The residue that gives this site its character is a glutamate on a helix, flanked by further glutamates and a greasy surface. It belongs to Avd, a diversity-generating retroelement protein, and the binder is an antibody Fv. All structures and outcomes here are computed predictions, drawn from a model's view of the interface; none was measured.

Target, Avd: MERAEVPILKKTIELYKTYYNFLELFPKKDKYALGAKCEEYIIAVLELLLETSYLPKEAKRPILLAANNKFETLKIFIRVLRELKILDQKKYLTLQTTIQEIGRMFGGWIKTL

Starting Fv, heavy then light: VH: QVQLQESGGGLVNLGGSMTLSCVASGFTFDNYIMSWVRQTPEKTLELVAAIRSPTGVAYYPDTLKGRVTISRDNAKKTLYLQMSSLNFEDTALYYCARFRSLRPELTYWGQGTTVTVSS VL: DIELTQSPPSLPVSLGDQVSISCRSSQSLLDRFGDNSLHWYLQKPGQSPKLVIYKASNRASGVPDRFSGSGSGTDFTLKISRVAAEDLGLYFCSQILQYPYTFGSGTKLEIK

Computed backbone of the complex, before any changes:
């Protein structure tokens, strides 16, 4: 039995693992500033998504909306990393592929609640 | 720098009530699960309560349910613990703690506030 | 609840000794990332707990290399190769894999 949260959770874990590896390569200044902020938001999204697995369907909507709001904030910060050239274009596009999939999953899941 | 400052401890009568506070700074408070952990005079560490953000979903151990309430005010970056029907086993040093399970090295503990239950 | 059984409860030592502290979990502490959610703290007198080892084997920032952690799944060990005066105090293992978060009963490292 596969719940609606399983695909988005798997993709968000993939995002975290990919980002974690890129973060290791950031200049020290950026790693502990905007780099760490992005990691903090990915973890916050993961924690909210994990919480949905303990709740009945009717109670999932507020948590999912909260996770989506944090995810939208994360997308802005990731774009800033590209604009500041902390992420090169190749690394940015790698993250964007996963980010776009997660965004579609949020949109689809929120509509069913 | 991350800081957690507890307050509100002191002497309290058996059966009494009290509220502990923890003021947080130096991090995005609403991105973290916040917890109260107590250390008994025998030095045993016990989770008292935890609260998620932004949902406000709380966890309590079965032995404390109905007697404690954890809450948070994200605008004030403050964590609260309300305790009632206090007994001698509630005498402990109460820590405010920030746990992050995926990055446990980012865990921080306050200095604690002492609660002493007397007759 | 995940029960952590820690031994020994007390370790009287001479400075320079090598010591080991054991922590056994009632169930596996491997998380979804393949990391062990078993962490070691040192609490010095009058202080709050400070992280020494996280995810079974990683030294926290500022922790000297005489500290090492090992183990996986349910059985974990903290080793101190040459005990220094600053290493004395109360050691706890801890898991934050699932609620309730739980702690070992502690091991007091003290001078003979």
């Amino acid at each position: 039995m596969e719940r609606a949260e399983v695909p988005i959770l798997k993709k968000t874990i993939e995002l975290y693992k990919t980002y974690y590896n890129f973060l290791e390569l950031f200049p020290k200044k950026d790693k502990y500033a905007l780099g760490a902020k992005c990691e903090e938001y990915i973890i916050a999204v993961l924690e909210l998504l994990l919480e949905t697995s303990y709740l009945p369907k009717e109670a999932k909507r507020p948590i999912l909306l909260a996770a989506n709001n944090k995810f939208e904030t994360l997308k802005i910060f990731i774009r800033v990393l590209r604009e500041l050239k902390i992420l090169d274009q190749k690394k940015y596009l790698t993250l964007q592929t996963t980010i776009q999939e997660i965004g579609r999953m949020f949109g689809g899941w929120i509509k069913t609640l | 720098q991350v800081q957690l400052q507890e307050s509100g401890g002191g002497l309290v009568n058996l059966g009494g009530s009290m509220t502990l506070s923890c003021v947080a700074s130096g991090f995005t408070f609403d991105n973290y699960i916040m917890s109260w952990v107590r250390q008994t005079p025998e030095k045993t560490l016990e989770l008292v309560a935890a609260i998620r953000s932004p949902t406000g979903v709380a966890y309590y151990p079965d032995t404390l349910k109905g007697r404690v309430t954890i809450s948070r005010d994200n605008a004030k970056k403050t964590l609260y613990l309300q305790m009632s029907s206090l007994n001698f086993e509630d005498t402990a040093l109460y820590y405010c703690a920030r746990f992050r399970s995926l990055r446990p090295e980012l865990t921080y503990w306050g200095q604690g506030t002492t609660v002493t239950v007397s007759s | 609840d995940i029960e952590l059984t820690q031994s020994p409860p007390s370790l009287p030592v001479s400075l320079g000794d090598q010591v080991s502290i054991s922590c056994r979990s009632s169930q596996s502490l491997l998380d979804r990332f393949g990391d062990n959610s078993l962490h070691w703290y040192l609490q010095k007198p009058g202080q709050s707990p400070k992280l020494v080892i996280y995810k079974a084997s990683n030294r926290a920032s500022g922790v000297p290399d005489r500290f090492s952690g090992s183990g996986s799944g349910t059985d974990f060990t903290l080793k101190i190769s040459r005990v220094a005066a600053e290493d004395l105090g109360l050691y706890f293992c801890s898991q934050i894999l699932q609620y309730p978060y739980t702690f070992g009963s502690g091991t007091k490292l003290e001078i003979k």

Residues are numbered sequentially along each chain. The distinctive glutamate is target E47, with E39, E40, E51 and the nonpolar I13, I43, L46 and L50 around it. In the starting model, heavy R100 formed a salt bridge with E47, heavy R52 with E51, and heavy R103 with E39. Heavy D30 paired with target K70, while light F33 lay against I13, Y16 and K17.

### Heavy S101T with light Y99F

This variant changed one residue in CDR-H3 and one in CDR-L3. The pair was predicted to be harmful, and the current lead stayed as it was. Heavy S101 had only grazed target E47, and light Y99 had no lasting contact. The model did not settle on a reliable placement for the variant, so contacts cannot explain the loss; both replacements are chemically mild.

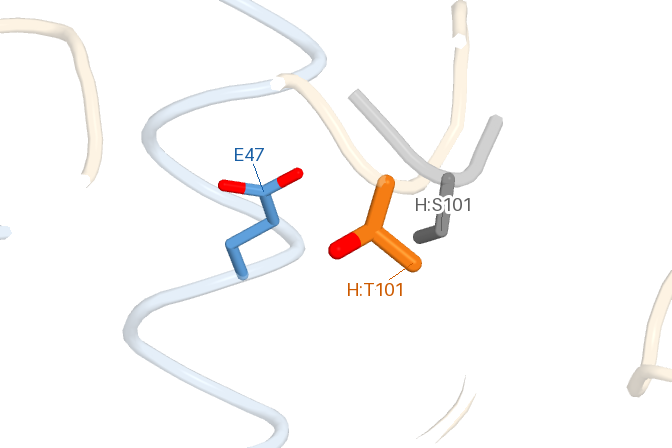
Close-up of heavy S101T near target E47, with the old side chain gray, the new one orange and the target blue. These views use one predicted model apiece and draw its polar contacts as dashes; the text counts only contacts that most of the models share.

### Heavy T28N with heavy Y32R

Both replacements fell in CDR-H1. Together they were predicted to be very harmful, and neither was kept. Heavy T28 had hydrogen-bonded to target K37, and heavy Y32 had rested against E40. An arginine might look attractive beside a glutamate, but it gives up the aromatic ring. Without a dependable pose, the cause remains open.

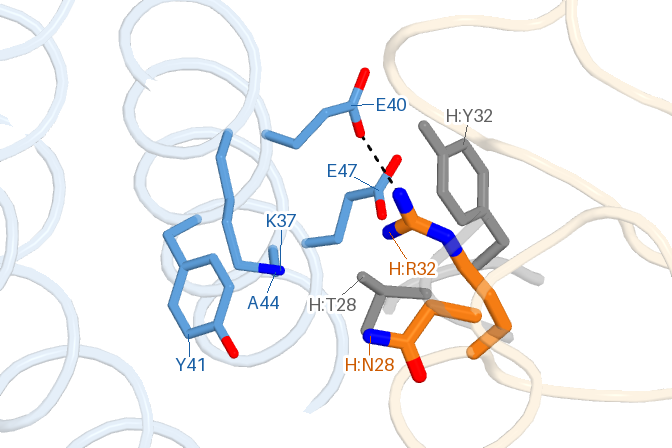
Close-up of heavy Y32R and T28N, with target K37, E40, Y41, A44 and E47.

### Heavy M34I with heavy S101T

Here S101T returned, now beside a replacement in CDR-H1. This variant was predicted to be helpful, and both changes entered the current lead. Neither I34 nor its predecessor had a steady target contact, and T101 still only grazed E47. The differences lay elsewhere: heavy R100 added a salt bridge with E40, and heavy L102 packed on E47 and hydrogen-bonded to it through its backbone. Contacts from heavy T28 to K37 and from heavy N31 to E40 and A44 were lost. The extra charge pairing may have outweighed those losses, but the gain cannot be assigned to either replacement.

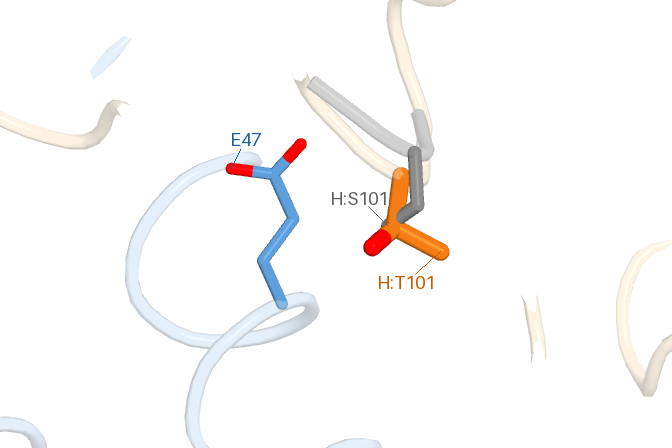
Close-up of heavy S101T near target E47, with the old binder laid onto the new pose.

### Light R32Y with light Y99F

The first replacement was in CDR-L1, the second in CDR-L3. As a pair they were predicted to be helpful, and both were carried forward. Light R32 had touched only target L9, whereas Y32 reached L9, I13 and L50. Light 99 moved its contact from E51 to Y54, and heavy N31 lost a hydrogen bond to E40. An aromatic ring probably suits this nonpolar patch better than a charged chain. Y99F had also appeared in the unsuccessful first variant, so its own effect is unclear.

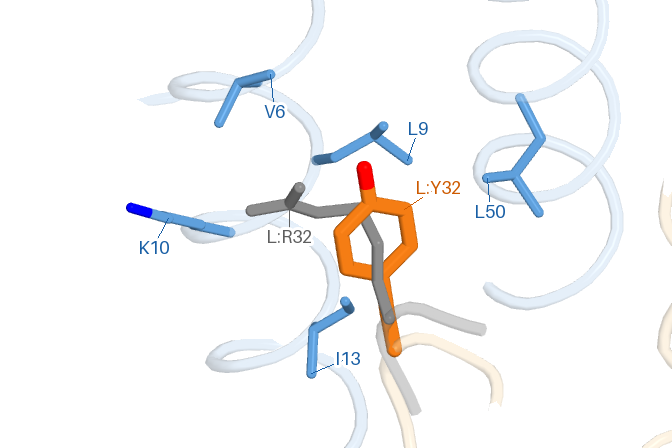
Close-up of light R32Y, with target V6, L9, K10, I13 and L50.

### Heavy I34M with light F99Y

This variant restored the starting residue at two positions, one on each chain. The change was predicted to be very harmful, so I34 and F99 remained. Heavy I34 had no steady target contact, while light F99 packed on Y54. The new pose was too uncertain to show what happened to that packing. The result suggests that at least one of the two residues mattered in this context, without showing which.

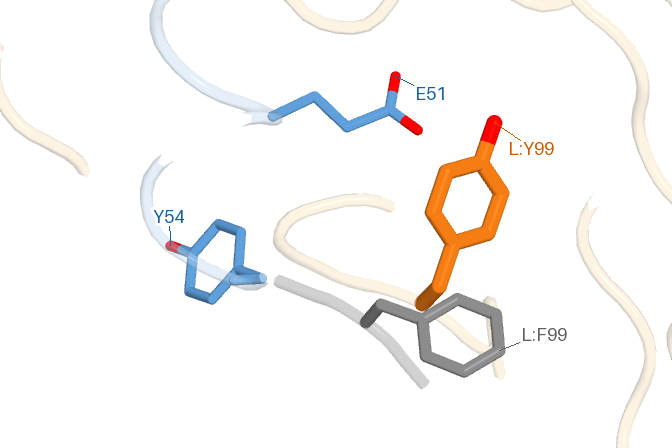
Close-up of light F99Y, with target E51 and Y54.

### Heavy R52S with light F33Y

A CDR-H2 arginine became serine, and a CDR-L1 phenylalanine gained a hydroxyl. The combination was predicted to be very harmful and was set aside. Heavy R52 had packed on L48 and formed a salt bridge with E51; light F33 had packed on I13, Y16 and L46. Serine is short and uncharged, so it could not replace that salt bridge, a likely part of the problem. With no trustworthy pose, the contribution of F33Y stays unknown.

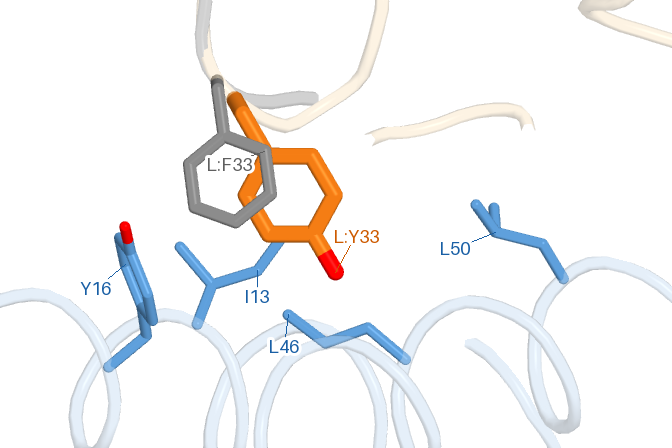
Close-up of light F33Y, laid onto the earlier design's pose, with target I13, Y16, L46 and L50.

### Heavy D30E with heavy R100Y

One replacement lengthened an acid in CDR-H1; the other put tyrosine in place of a CDR-H3 arginine. Modelled binding suffered greatly: the variant was predicted to be very harmful, and the current lead was unchanged. Heavy D30 had paired with target K70, and heavy R100 with both E40 and E47. D30E preserved the negative charge, but R100Y removed a positive one between two glutamates, which probably hurt. The model gave no firm placement to confirm this.

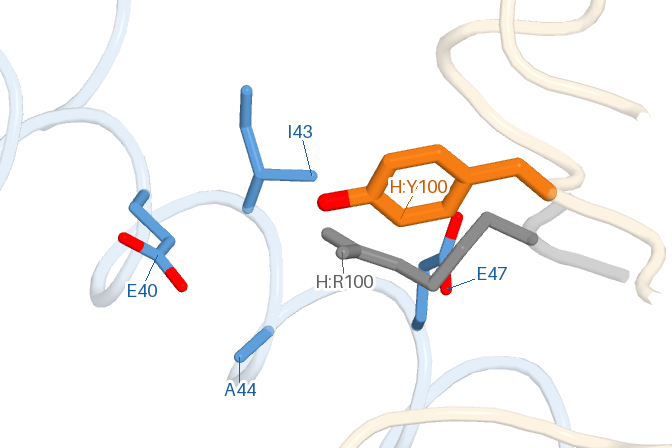
Close-up of heavy R100Y, with target E40, I43, A44 and E47.

### Light Y32E with light L97D

Two acids were introduced into the light chain, in CDR-L1 and CDR-L3. They were predicted to be very harmful together, and neither was retained. Light Y32 had packed on L9, I13 and L50; E32 kept only slight contact with I13 and L50. Position 97 grazed Y54 before and after, while light F99 lost its packing there. Heavy N31 gained a hydrogen bond to E40. A charged side chain is probably a poor match for the nonpolar patch beneath position 32.

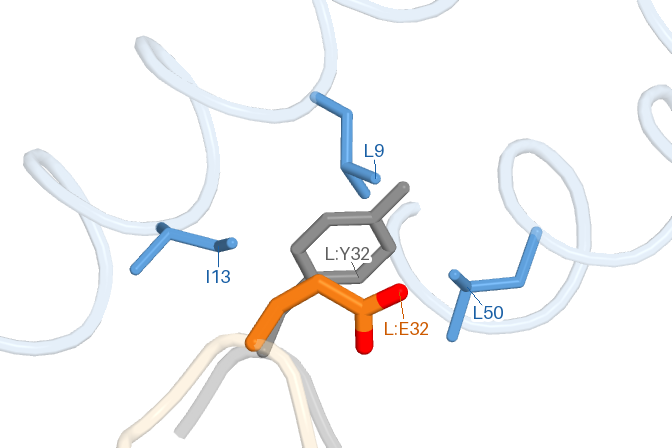
Close-up of light Y32E, with target L9, I13 and L50.

### Heavy N31M with heavy R100V

Both replacements exchanged polar or charged heavy-chain residues for nonpolar ones. The variant was predicted to be very harmful, leaving the current lead in place. Heavy N31 had hydrogen-bonded to E47 and packed on A44, and heavy R100 had bridged to E40 and E47. Valine cannot form those salt bridges, a plausible reason for the loss, though N31M may have contributed. Again, no reliable pose was available.

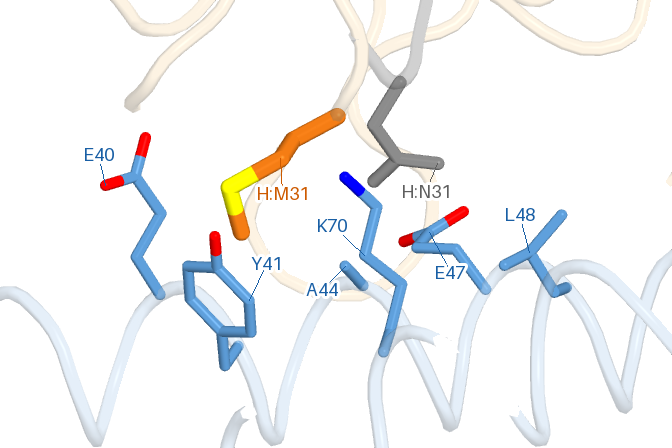
Close-up of heavy N31M, with target E40, Y41, A44, E47, L48 and K70.

### Heavy P54A with heavy L106Q

These replacements lay in CDR-H2 and CDR-H3, at positions without steady target contact in the current lead. The pair was predicted to be very helpful, and both became part of the lead. A54 still made no steady contact, and Q106 only brushed E40. Elsewhere, heavy V57 packed on L55, heavy R103 formed a salt bridge with E39, and light Y101 hydrogen-bonded to Y54, while light Y32 lost L50. These additions may have helped, but the contacts do not show how the replacements produced them.

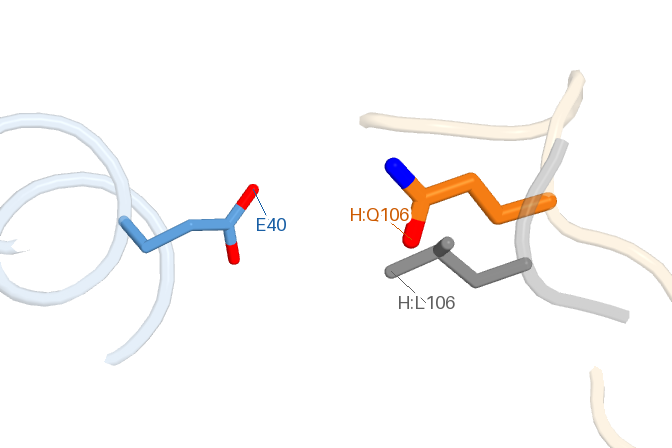
Close-up of heavy L106Q near target E40.

### Heavy R100K with light F33Y

Lysine kept the positive charge at heavy 100, while F33Y was tested again on the light chain. The pair was predicted to be very harmful and was not adopted. K100 still bridged to E47 but no longer to E40, and Y33 kept I13 and L46 but lost Y16. Light Y101 also lost Y54, and heavy V57 lost L55, although light Q98 gained packing on Y54. Losing one of two charge partners may explain part of the decline.

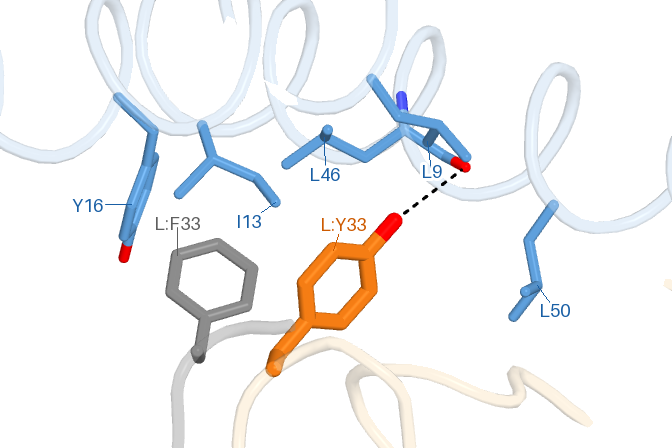
Close-up of light F33Y, with target L9, I13, Y16, L46 and L50.

### Heavy I33R with heavy T55Y

This variant placed larger side chains in CDR-H1 and CDR-H2. It was predicted to be harmful, and the lead kept I33 and T55. R33 gained a salt bridge with E51 and a hydrogen bond to Y54, where I33 had only grazed both. Y55 moved from I63 to A66. Heavy R52 lost its packing on E51, and light Y101 its hydrogen bond to Y54. Perhaps a second arginine added little where R52 already served E51, but the contacts do not settle the matter.

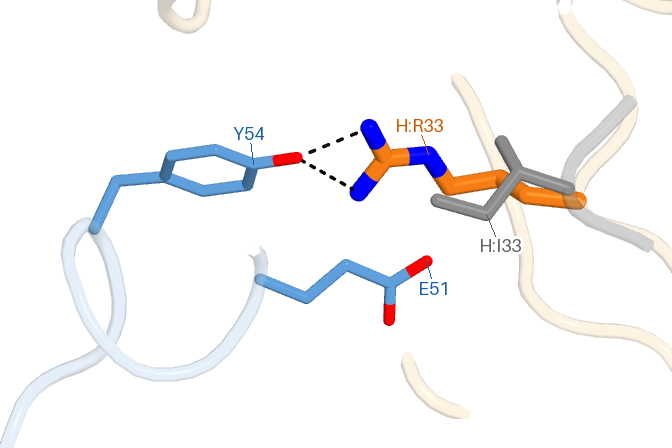
Close-up of heavy I33R, with target E51 and Y54.

### Light F99Y with light Y101P

Both changes were in CDR-L3. They were predicted to be harmful as a pair, so neither was kept. Y99 still packed on Y54, but P101 lost both the packing and the hydrogen bond that Y101 had made there. Heavy T55 and light Q98 gained packing on P62 and Y54, respectively. Proline has neither an aromatic ring nor a hydroxyl, which likely explains the lost contacts at 101.

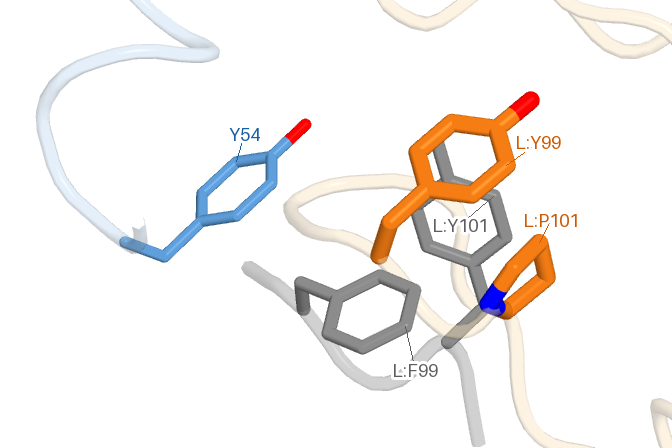
Close-up of light F99Y and Y101P near target Y54.

### Heavy R52D with light I96M

The heavy replacement reversed a charge in CDR-H2; the light one exchanged nonpolar residues in CDR-L3. This variant was predicted to be very harmful and was dropped. R52 had formed a salt bridge with E51, but D52 put a like charge close to it. Light 96 went from grazing Y54 to no steady contact. Repulsion between the two acids is the likeliest contributor.

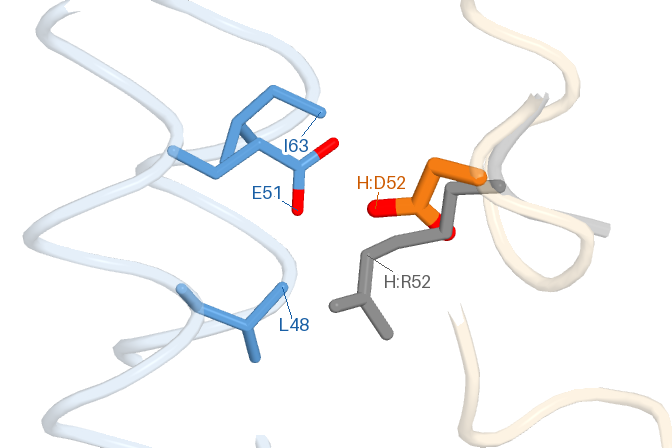
Close-up of heavy R52D, with target L48, E51 and I63.

### Heavy R52W with heavy L102F

Two aromatic residues entered the heavy chain, in CDR-H2 and CDR-H3. Their combination was predicted to be very harmful, and the lead stood. W52 still packed on L48 and E51 but lost the salt bridge. F102 kept L46 and L50 but lost I43, E47 and the backbone hydrogen bond to E47. Heavy D30 regained its salt bridge with K70. Tryptophan's bulk evidently did not make up for the missing charge, though L102F may share the blame.

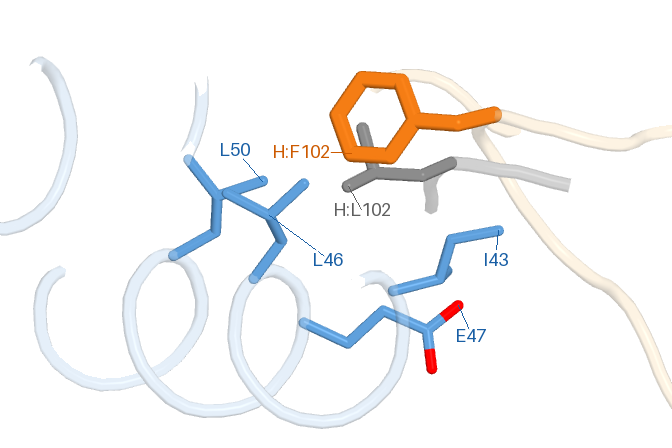
Close-up of heavy L102F, with target I43, L46, E47 and L50.

### The final design

The best-predicted design carried heavy M34I, P54A, S101T and L106Q, and light R32Y and Y99F. Its modelled binding was far better than that of the starting Fv.

Final Fv, heavy then light: VH: QVQLQESGGGLVNLGGSMTLSCVASGFTFDNYIISWVRQTPEKTLELVAAIRSATGVAYYPDTLKGRVTISRDNAKKTLYLQMSSLNFEDTALYYCARFRTLRPEQTYWGQGTTVTVSS VL: DIELTQSPPSLPVSLGDQVSISCRSSQSLLDYFGDNSLHWYLQKPGQSPKLVIYKASNRASGVPDRFSGSGSGTDFTLKISRVAAEDLGLYFCSQILQFPYTFGSGTKLEIK

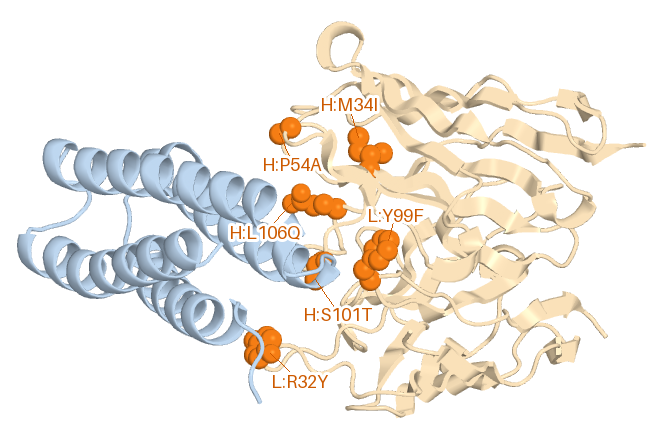
The whole final complex, with the target pale blue, the binder pale orange and the side chains that differ from the start as orange spheres.

### What this target wants

The predictions favored arginine at heavy 52 and 100, facing E51 and the E40/E47 pair. Serine, aspartate and tryptophan all fared badly at 52, as did tyrosine, valine and even lysine at 100. Each came with a second replacement, so the pattern is strong but not isolated. Heavy R103 also paired with E39 and E40, but was never varied.

Between these charges, the site called for nonpolar contact. Heavy L102 met I43, L46 and L50, and phenylalanine there was part of a poor variant. On the light chain, an aromatic residue at 32 suited V6, L9 and I13 better than glutamate appeared to. F33 covered I13, Y16 and L46; tyrosine appeared there only in poor variants, each time alongside the loss of a key arginine. F99 and Y101 both met Y54. Phenylalanine at 99 remains a tentative preference, since it featured in both a poor and a good variant; proline at 101 lost the contact.

At the edge, heavy T55 and V57 offered modest side chains to I63 and its neighbors, and heavy Y59 reached E51, Y54 and L55. The main things to avoid are acids facing the glutamates or the nonpolar patch, and neutral replacements for the arginines. Positions 34, 54, 101 and 106 of the heavy chain carry a last caution: their replacements came with predicted gains that their own contacts do not explain.